# Fitting a minibinder to a DUF309 protein

The surface this binder covers is a helix and its neighboring loops on a DUF309 domain-containing protein from Chloroflexota. It offers a strip of hydrophobic side chains bordered by polar and charged ones. All structures and outcomes described here come from model predictions, and none has been measured in an experiment.

Target sequence: MIMFDDCNQPLSDEALNGIVTFNAGEYYAQHDIFEALWANTDAPIRILYKAILQVGVGYYQIQQGNLRGAIKMLRRADKWLAQLPDVCRGVDVRQLRHDAKQVHDALMQNGLDHFDMRLLTRVKLVAE

Starting minibinder, 77 residues: SEEERRRAVRKFVKFFKIFIKAAKGFLPPEELEDLKRRVREYLEKGQLQKAKALHRKMKYRALEEQQRQQEQEQQNQ

The binder meets this surface mainly with helices 1 and 3. Each variant is made from the current lead, the best design so far, and compared with it. Target residues are always labeled as such; all other residues and all edits belong to the binder.

## Helix 3 along the target surface

The first variant is p.Arg56Lys + p.Gln70Met, both in helix 3. Arg56 forms a salt bridge with target Asp13, hydrogen-bonds to the backbone of target Leu11 and rests on target Leu16. Gln70 lies against target Thr121 and Arg122, bonding to the latter's backbone. The variant is predicted to bind more weakly. Lys56 merely leans on target Asp13, while Met70 touches target Arg122 and Lys124 without a hydrogen bond. Both edits remove polar interactions, so either could be responsible.

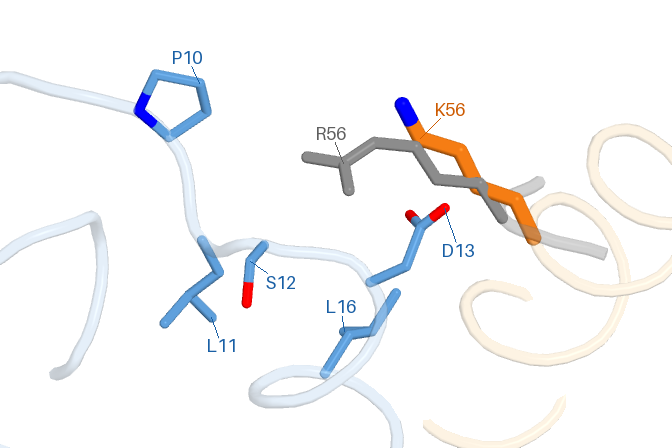
The p.Arg56Lys edit near target Leu11, Asp13 and Leu16, with the old side chain in gray, the new one in orange and target residues in blue. Each close-up shows one of several predicted models, with close polar atoms joined by dashes; the text counts only contacts that most of the models share.

Next is p.His55Leu + p.Gln66Met, also in helix 3. His55 only grazes target Asn17, whereas Gln66 contacts target Val20 and Asn23, hydrogen-bonding to Asn23 and the Val20 backbone. The pair is predicted to stabilize the complex and becomes the current lead. Leu55 has no lasting target contact. Met66 lies against target Asn23 and Ala24 and keeps its main-chain bond to target Arg122. Methionine may cover this patch without the cost of stripping water from an amide, though its contribution cannot be separated from that of Leu55.

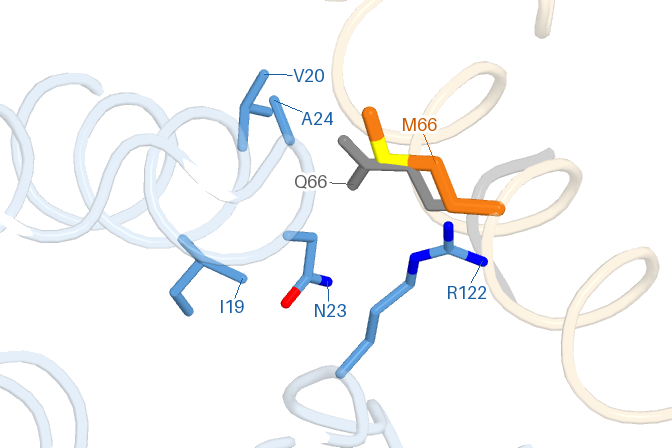
The p.Gln66Met edit among target Val20, Asn23, Ala24 and Arg122.

## Helix 1 and the polar borders

In p.Phe15Asn + p.Phe19Asp, two helix 1 rings are replaced: Phe15 rests on target Asn17 and Phe19 on target Val20. The predicted effect is negative. Both new side chains only skim the target. The likely cost is lost hydrophobic coverage, and a carboxylate is a poor neighbor for valine.

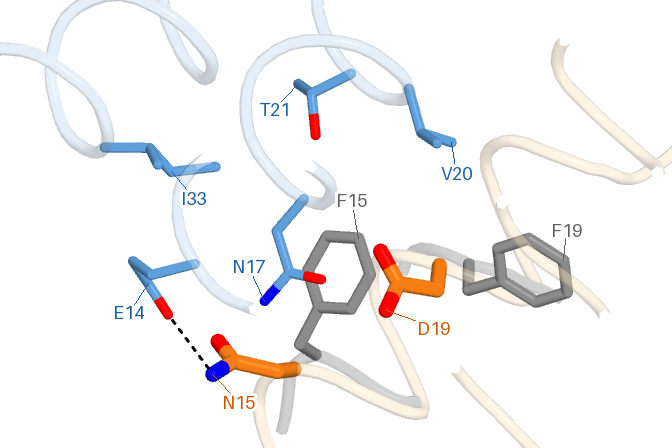
The p.Phe15Asn + p.Phe19Asp edits facing target Glu14, Asn17 and Val20.

The variant p.Phe15Tyr + p.Arg56Lys alters the ring on target Asn17 and the arginine that engages target Leu11, Asp13 and Leu16. It is predicted to bind much more weakly. Tyr15 still meets target Asn17, but Lys56 loses the salt bridge and the backbone hydrogen bond. Lysine probably cannot reproduce the reach and bonding geometry of arginine's guanidinium group, although the tyrosine may also contribute.

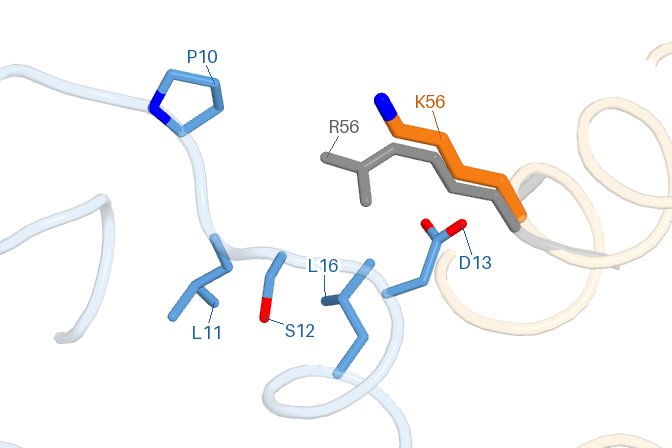
The p.Arg56Lys edit beside target Pro10 through Asp13 and Leu16.

With p.Lys11Leu + p.Gln70Arg, the edits fall on a helix 1 lysine that brushes target Glu14 and on the glutamine against target Thr121 and Arg122. This is predicted to destabilize the complex strongly. Leu11 finds no stable partner. Arg70 hydrogen-bonds to the backbone of target Arg118 and Leu120, but brings its positive charge close to target Arg122. Repulsion there plausibly outweighs the new bonds, with the share of Leu11 unknown.

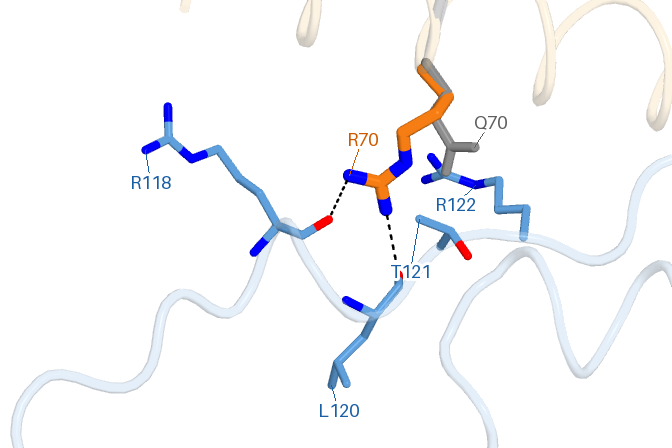
The p.Gln70Arg edit near target Arg118, Leu120, Thr121 and Arg122.

The variant p.Phe15Tyr + p.Glu71Leu revisits the ring on target Asn17 and replaces a helix 3 glutamate in faint contact with target Lys124. Its predicted effect is negative. Tyr15 keeps the ring's contact, Leu71 makes no steady one, and Leu63 loses touch with target Asn23. The added hydroxyl may fit poorly, or Glu71 may supply useful attraction to the target's lysine.

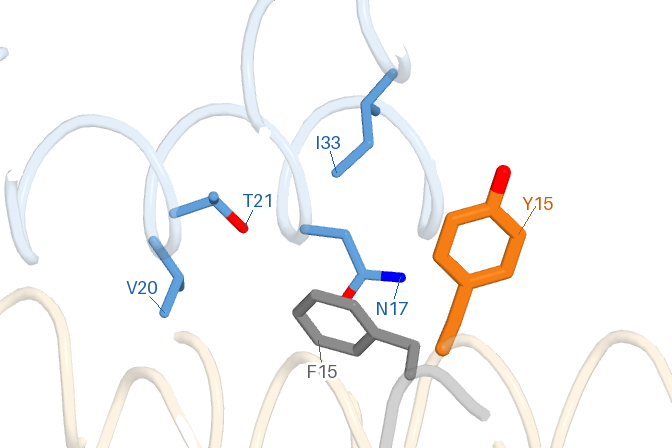
The p.Phe15Tyr edit with target Asn17, Val20, Thr21 and Ile33.

A single loop edit, p.Phe26Tyr, modifies a ring lying against target Arg122. Predicted binding is essentially unchanged, and the current lead keeps Phe26. Tyr26 hydrogen-bonds to that arginine, while Met66 loses contact with target Ala24. A hydrogen bond at the rim competes with water, which may be why it adds so little.

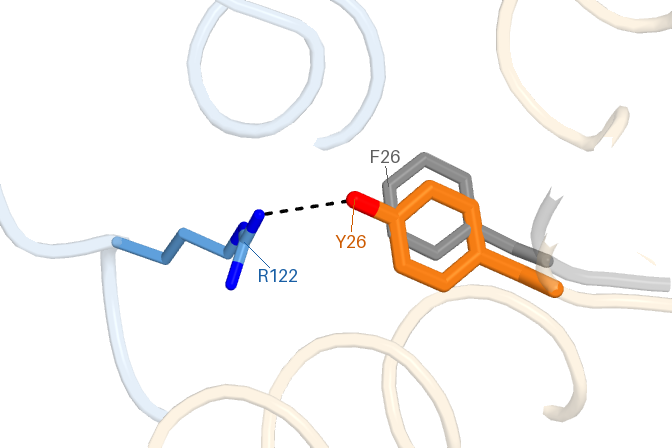
The p.Phe26Tyr edit next to target Arg122.

## The hydrophobic strip and its neighbors

In p.Phe19Leu + p.Tyr60Ala, the original residues are Phe19, on target Val20, and Tyr60 of helix 3, which spans target Leu16 and Leu125. The variant is predicted to bind far more weakly. Leu19 still reaches the valine, but Ala60 reaches neither leucine, and Arg56 loses its bond to the backbone of target Leu11. Removing the large ring at position 60 looks like the main cost, though this pair does not isolate it.

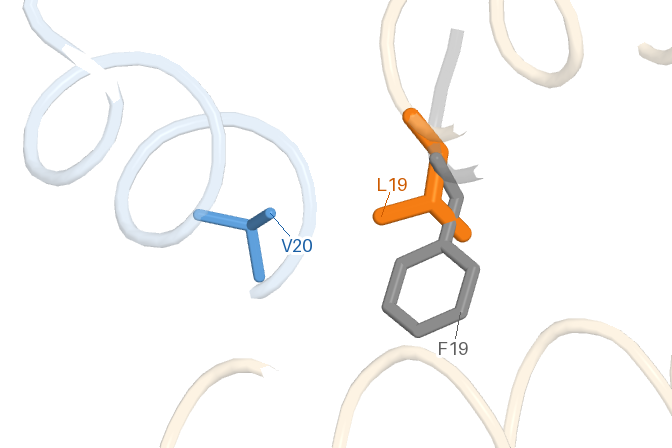
The p.Phe19Leu edit against target Val20.

Next, p.Arg56Tyr + p.Met66Val replaces the arginine at target Leu11, Asp13 and Leu16 along with the methionine on target Asn23 and Ala24. The predicted effect is strongly negative. The modelled placement is too uncertain to assign new contacts. On chemical grounds alone, tyrosine cannot form the salt bridge, and valine is shorter and less suited to a helix than methionine.

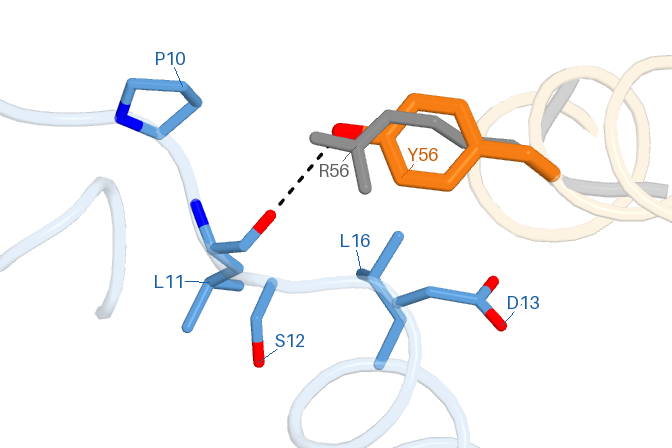
The p.Arg56Tyr edit with target Leu11, Asp13 and Leu16.

The variant p.Lys11Tyr + p.Ile18Asp changes two helix 1 residues with marginal contacts, Lys11 to target Glu14 and Ile18 to target Thr21. It is predicted to destabilize the complex. Tyr11 both rests on and hydrogen-bonds to target Glu14, while Asp18 hardly reaches target Asn17. These contacts do not explain the loss; aspartate's low helix propensity is one possibility.

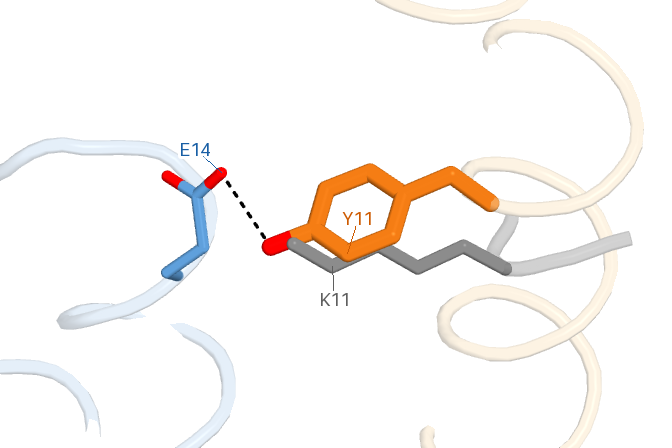
The p.Lys11Tyr edit beside target Glu14.

On its own, p.Tyr60Val exchanges the ring covering target Leu16 and Leu125 for a small branched side chain. This variant is predicted to bind much more weakly. Like alanine, valine makes no sustained contact with the target. Hydrophobicity alone seems insufficient here, because the side chain must also be long enough to reach the leucines.

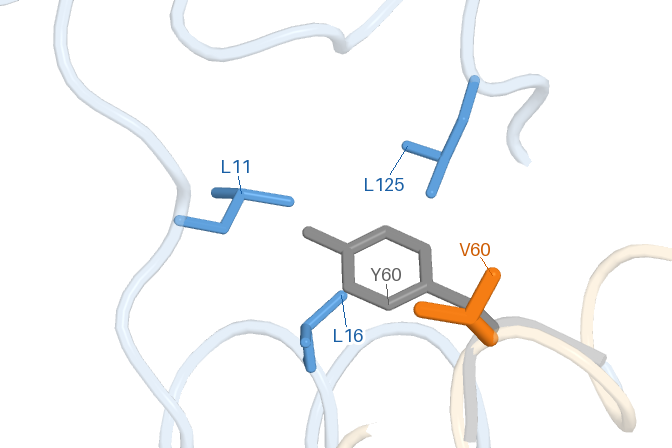
The p.Tyr60Val edit facing target Leu11, Leu16 and Leu125.

One turn along helix 3, p.Leu63Phe enlarges a residue seated on target Ile19, Val20 and Asn23. The edit is predicted to destabilize the complex greatly. Phe63 touches target Leu16, Ile19, Val20 and Leu125, but its neighbors give way: Arg56 leaves target Leu16, Lys59 loses its bond to the backbone of target Asp13, and Met66 leaves target Asn23. The ring probably crowds a site that leucine already fills.

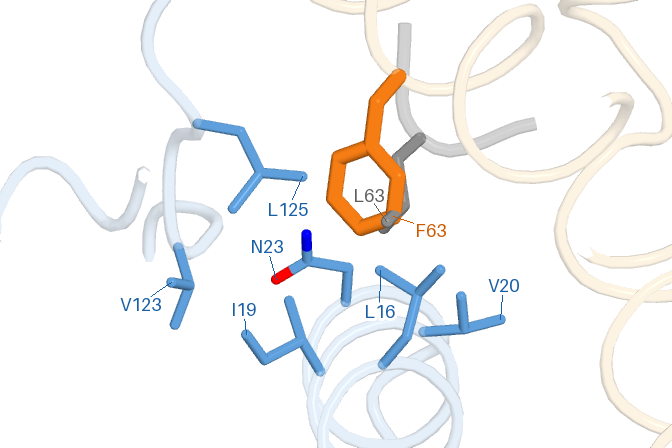
The p.Leu63Phe edit among target Leu16, Ile19, Val20, Asn23 and Leu125.

Back on helix 1, p.Phe15Leu swaps the ring on target Asn17 for an aliphatic side chain. The predicted effect is neutral, so the edit is not carried forward. Leu15 contacts target Glu14 and Asn17, with a main-chain hydrogen bond to the latter. Aromaticity appears dispensable at this position.

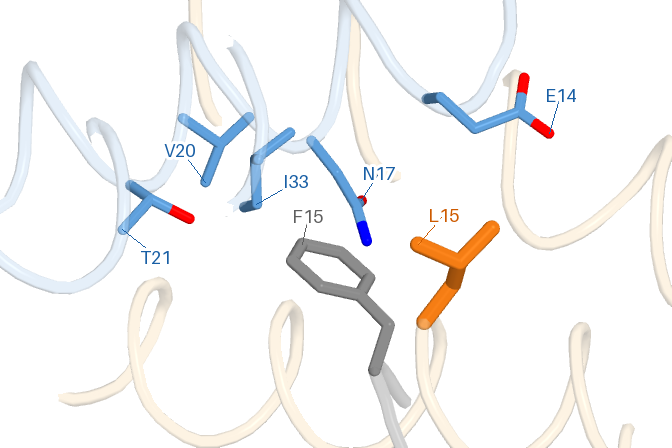
The p.Phe15Leu edit near target Glu14, Asn17 and Ile33.

## Charged side chains around the strip

The edit p.Gln67Glu puts a negative charge on a helix 3 residue that lies against target Lys124. The predicted effect is large and negative. Glu67 still touches the lysine but forms no salt bridge, so the contacts offer no clear explanation. One possibility is that a partly buried carboxylate gives up water without gaining a well-placed partner.

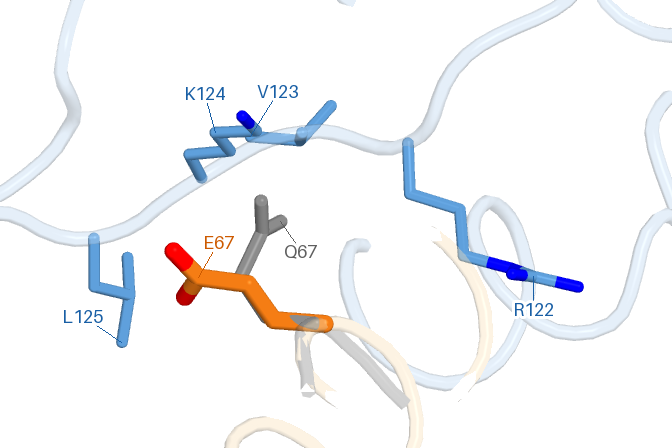
The p.Gln67Glu edit alongside target Arg122 through Leu125.

In p.Lys59Asn, also on helix 3, the outgoing lysine lies across target Leu16 and Val20 and hydrogen-bonds to target Asn17 and the backbone of target Asp13. The variant is predicted to bind more tightly and becomes the current lead. Asn59 keeps all of these contacts except the backbone bond, and Leu63 trades target Asn23 for target Leu16 and Leu125. Removing a charge from the hydrophobic strip may help, as may the rearranged packing.

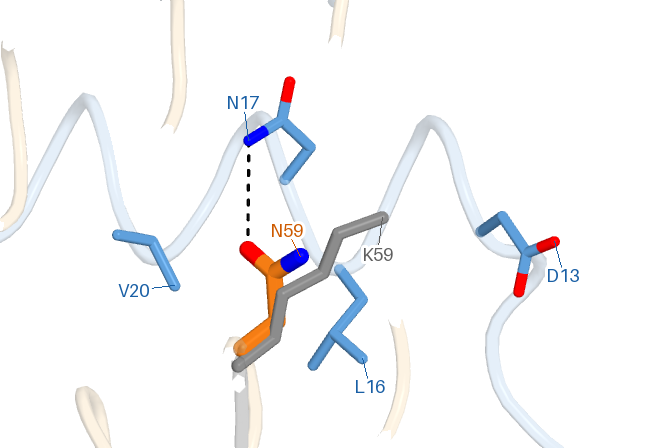
The p.Lys59Asn edit with target Asp13, Leu16, Asn17 and Val20.

The variant p.Lys11Thr + p.Lys21Pro replaces two helix 1 lysines. In the current lead, Lys11 forms a salt bridge with target Glu14 and Lys21 touches target Glu26. The pair is predicted to destabilize the complex. Neither new residue holds a target contact, and Asn59 loses its bond to target Asn17. Lost charge pairing and a proline within a helix are both plausible causes.

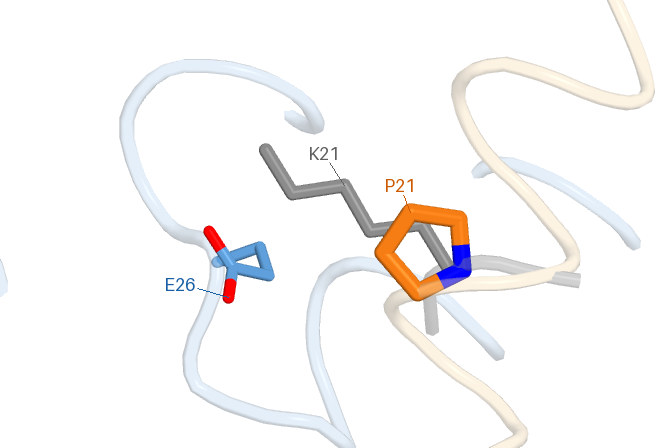
The p.Lys21Pro edit opposite target Glu26.

With p.Phe15Met + p.Asn59Met, both interface helices change. Phe15 now contacts target Glu14, Asn17 and Ile33, while Asn59 sits on target Leu16 and Val20 and bonds to target Asn17. The predicted effect is positive, and both edits enter the current lead. Met15 lies along target Asp13, Glu14 and Asn17, with a main-chain bond to the last, and Met59 covers target Asp13, Leu16, Asn17 and Val20. Flexible, uncharged chains probably follow this surface well, though neither edit can take the credit alone.

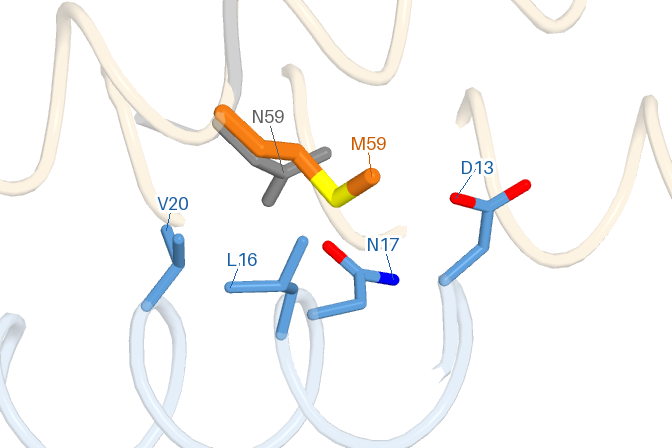
The p.Asn59Met edit over target Asp13, Leu16, Asn17 and Val20.

The variant p.Phe26Tyr + p.Gln77Asn alters the loop ring on target Ala24 and Arg122 and the terminal glutamine on target Arg118. It is predicted to bind about as tightly as the current lead, which stays in place. Tyr26 keeps target Ala24 and hydrogen-bonds to target Arg122, while the shorter Asn77 scarcely reaches target Arg118. Both changes may be too peripheral to matter much.

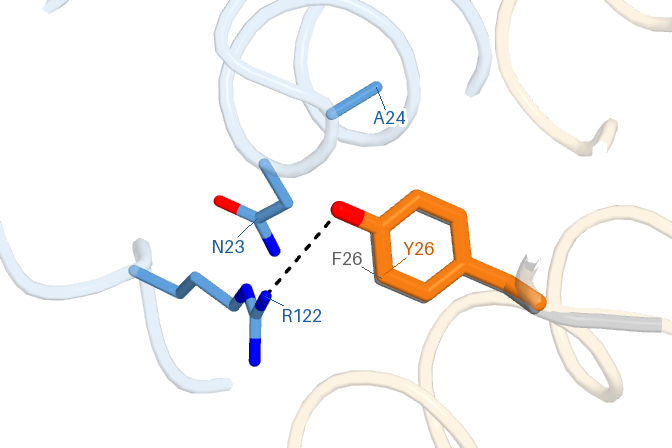
The p.Phe26Tyr edit near target Asn23, Ala24 and Arg122.

## The whole interface

The best design overall carries p.Phe15Met + p.His55Leu + p.Lys59Met + p.Gln66Met. It is predicted to bind far more tightly than the starting design, and its interface is modelled with confidence.

Final sequence: SEEERRRAVRKFVKMFKIFIKAAKGFLPPEELEDLKRRVREYLEKGQLQKAKALLRKMMYRALEEMQRQQEQEQQNQ

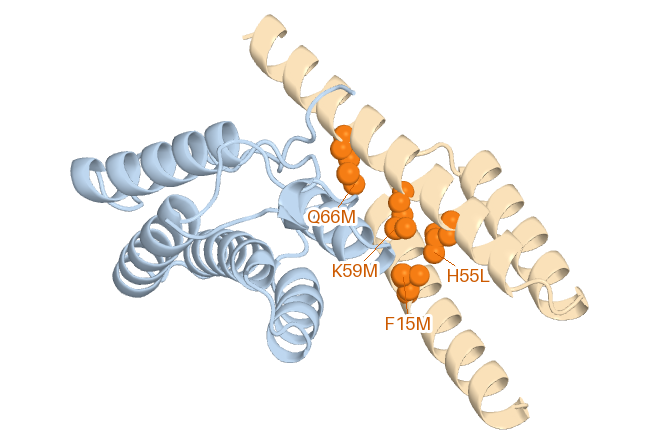
The whole final complex, with the target in pale blue, the binder in pale orange and side chains that differ from the start as orange spheres.

The predictions favor close, uncharged coverage of target Leu16, Ile19, Val20 and Leu125, supplied mostly by helix 3. That means a large ring at binder position 60, leucine at 63, and methionine at 59 and 66, although each methionine arrives with another edit. Helix 1 completes the cover with Phe19, Ala22 and a nonpolar residue at 15 that need not be aromatic.

Around that strip, the predictions favor keeping specific polar partners: Arg56 for target Asp13 and the backbone of target Leu11, and neutral glutamines at 67 and 70 along the loop bearing target Arg122 and Lys124. Lysine at 11, near target Glu14, also seems worth keeping, though it is only ever replaced in paired edits. Position 26 accepts phenylalanine or tyrosine.

The clearest things to avoid, each supported by a single edit, are a small residue at 60, phenylalanine at 63 and glutamate at 67. Paired edits also argue against replacing Arg56, placing a positive charge beside target Arg122, or putting aspartate or proline into the target-facing stretch of helix 1.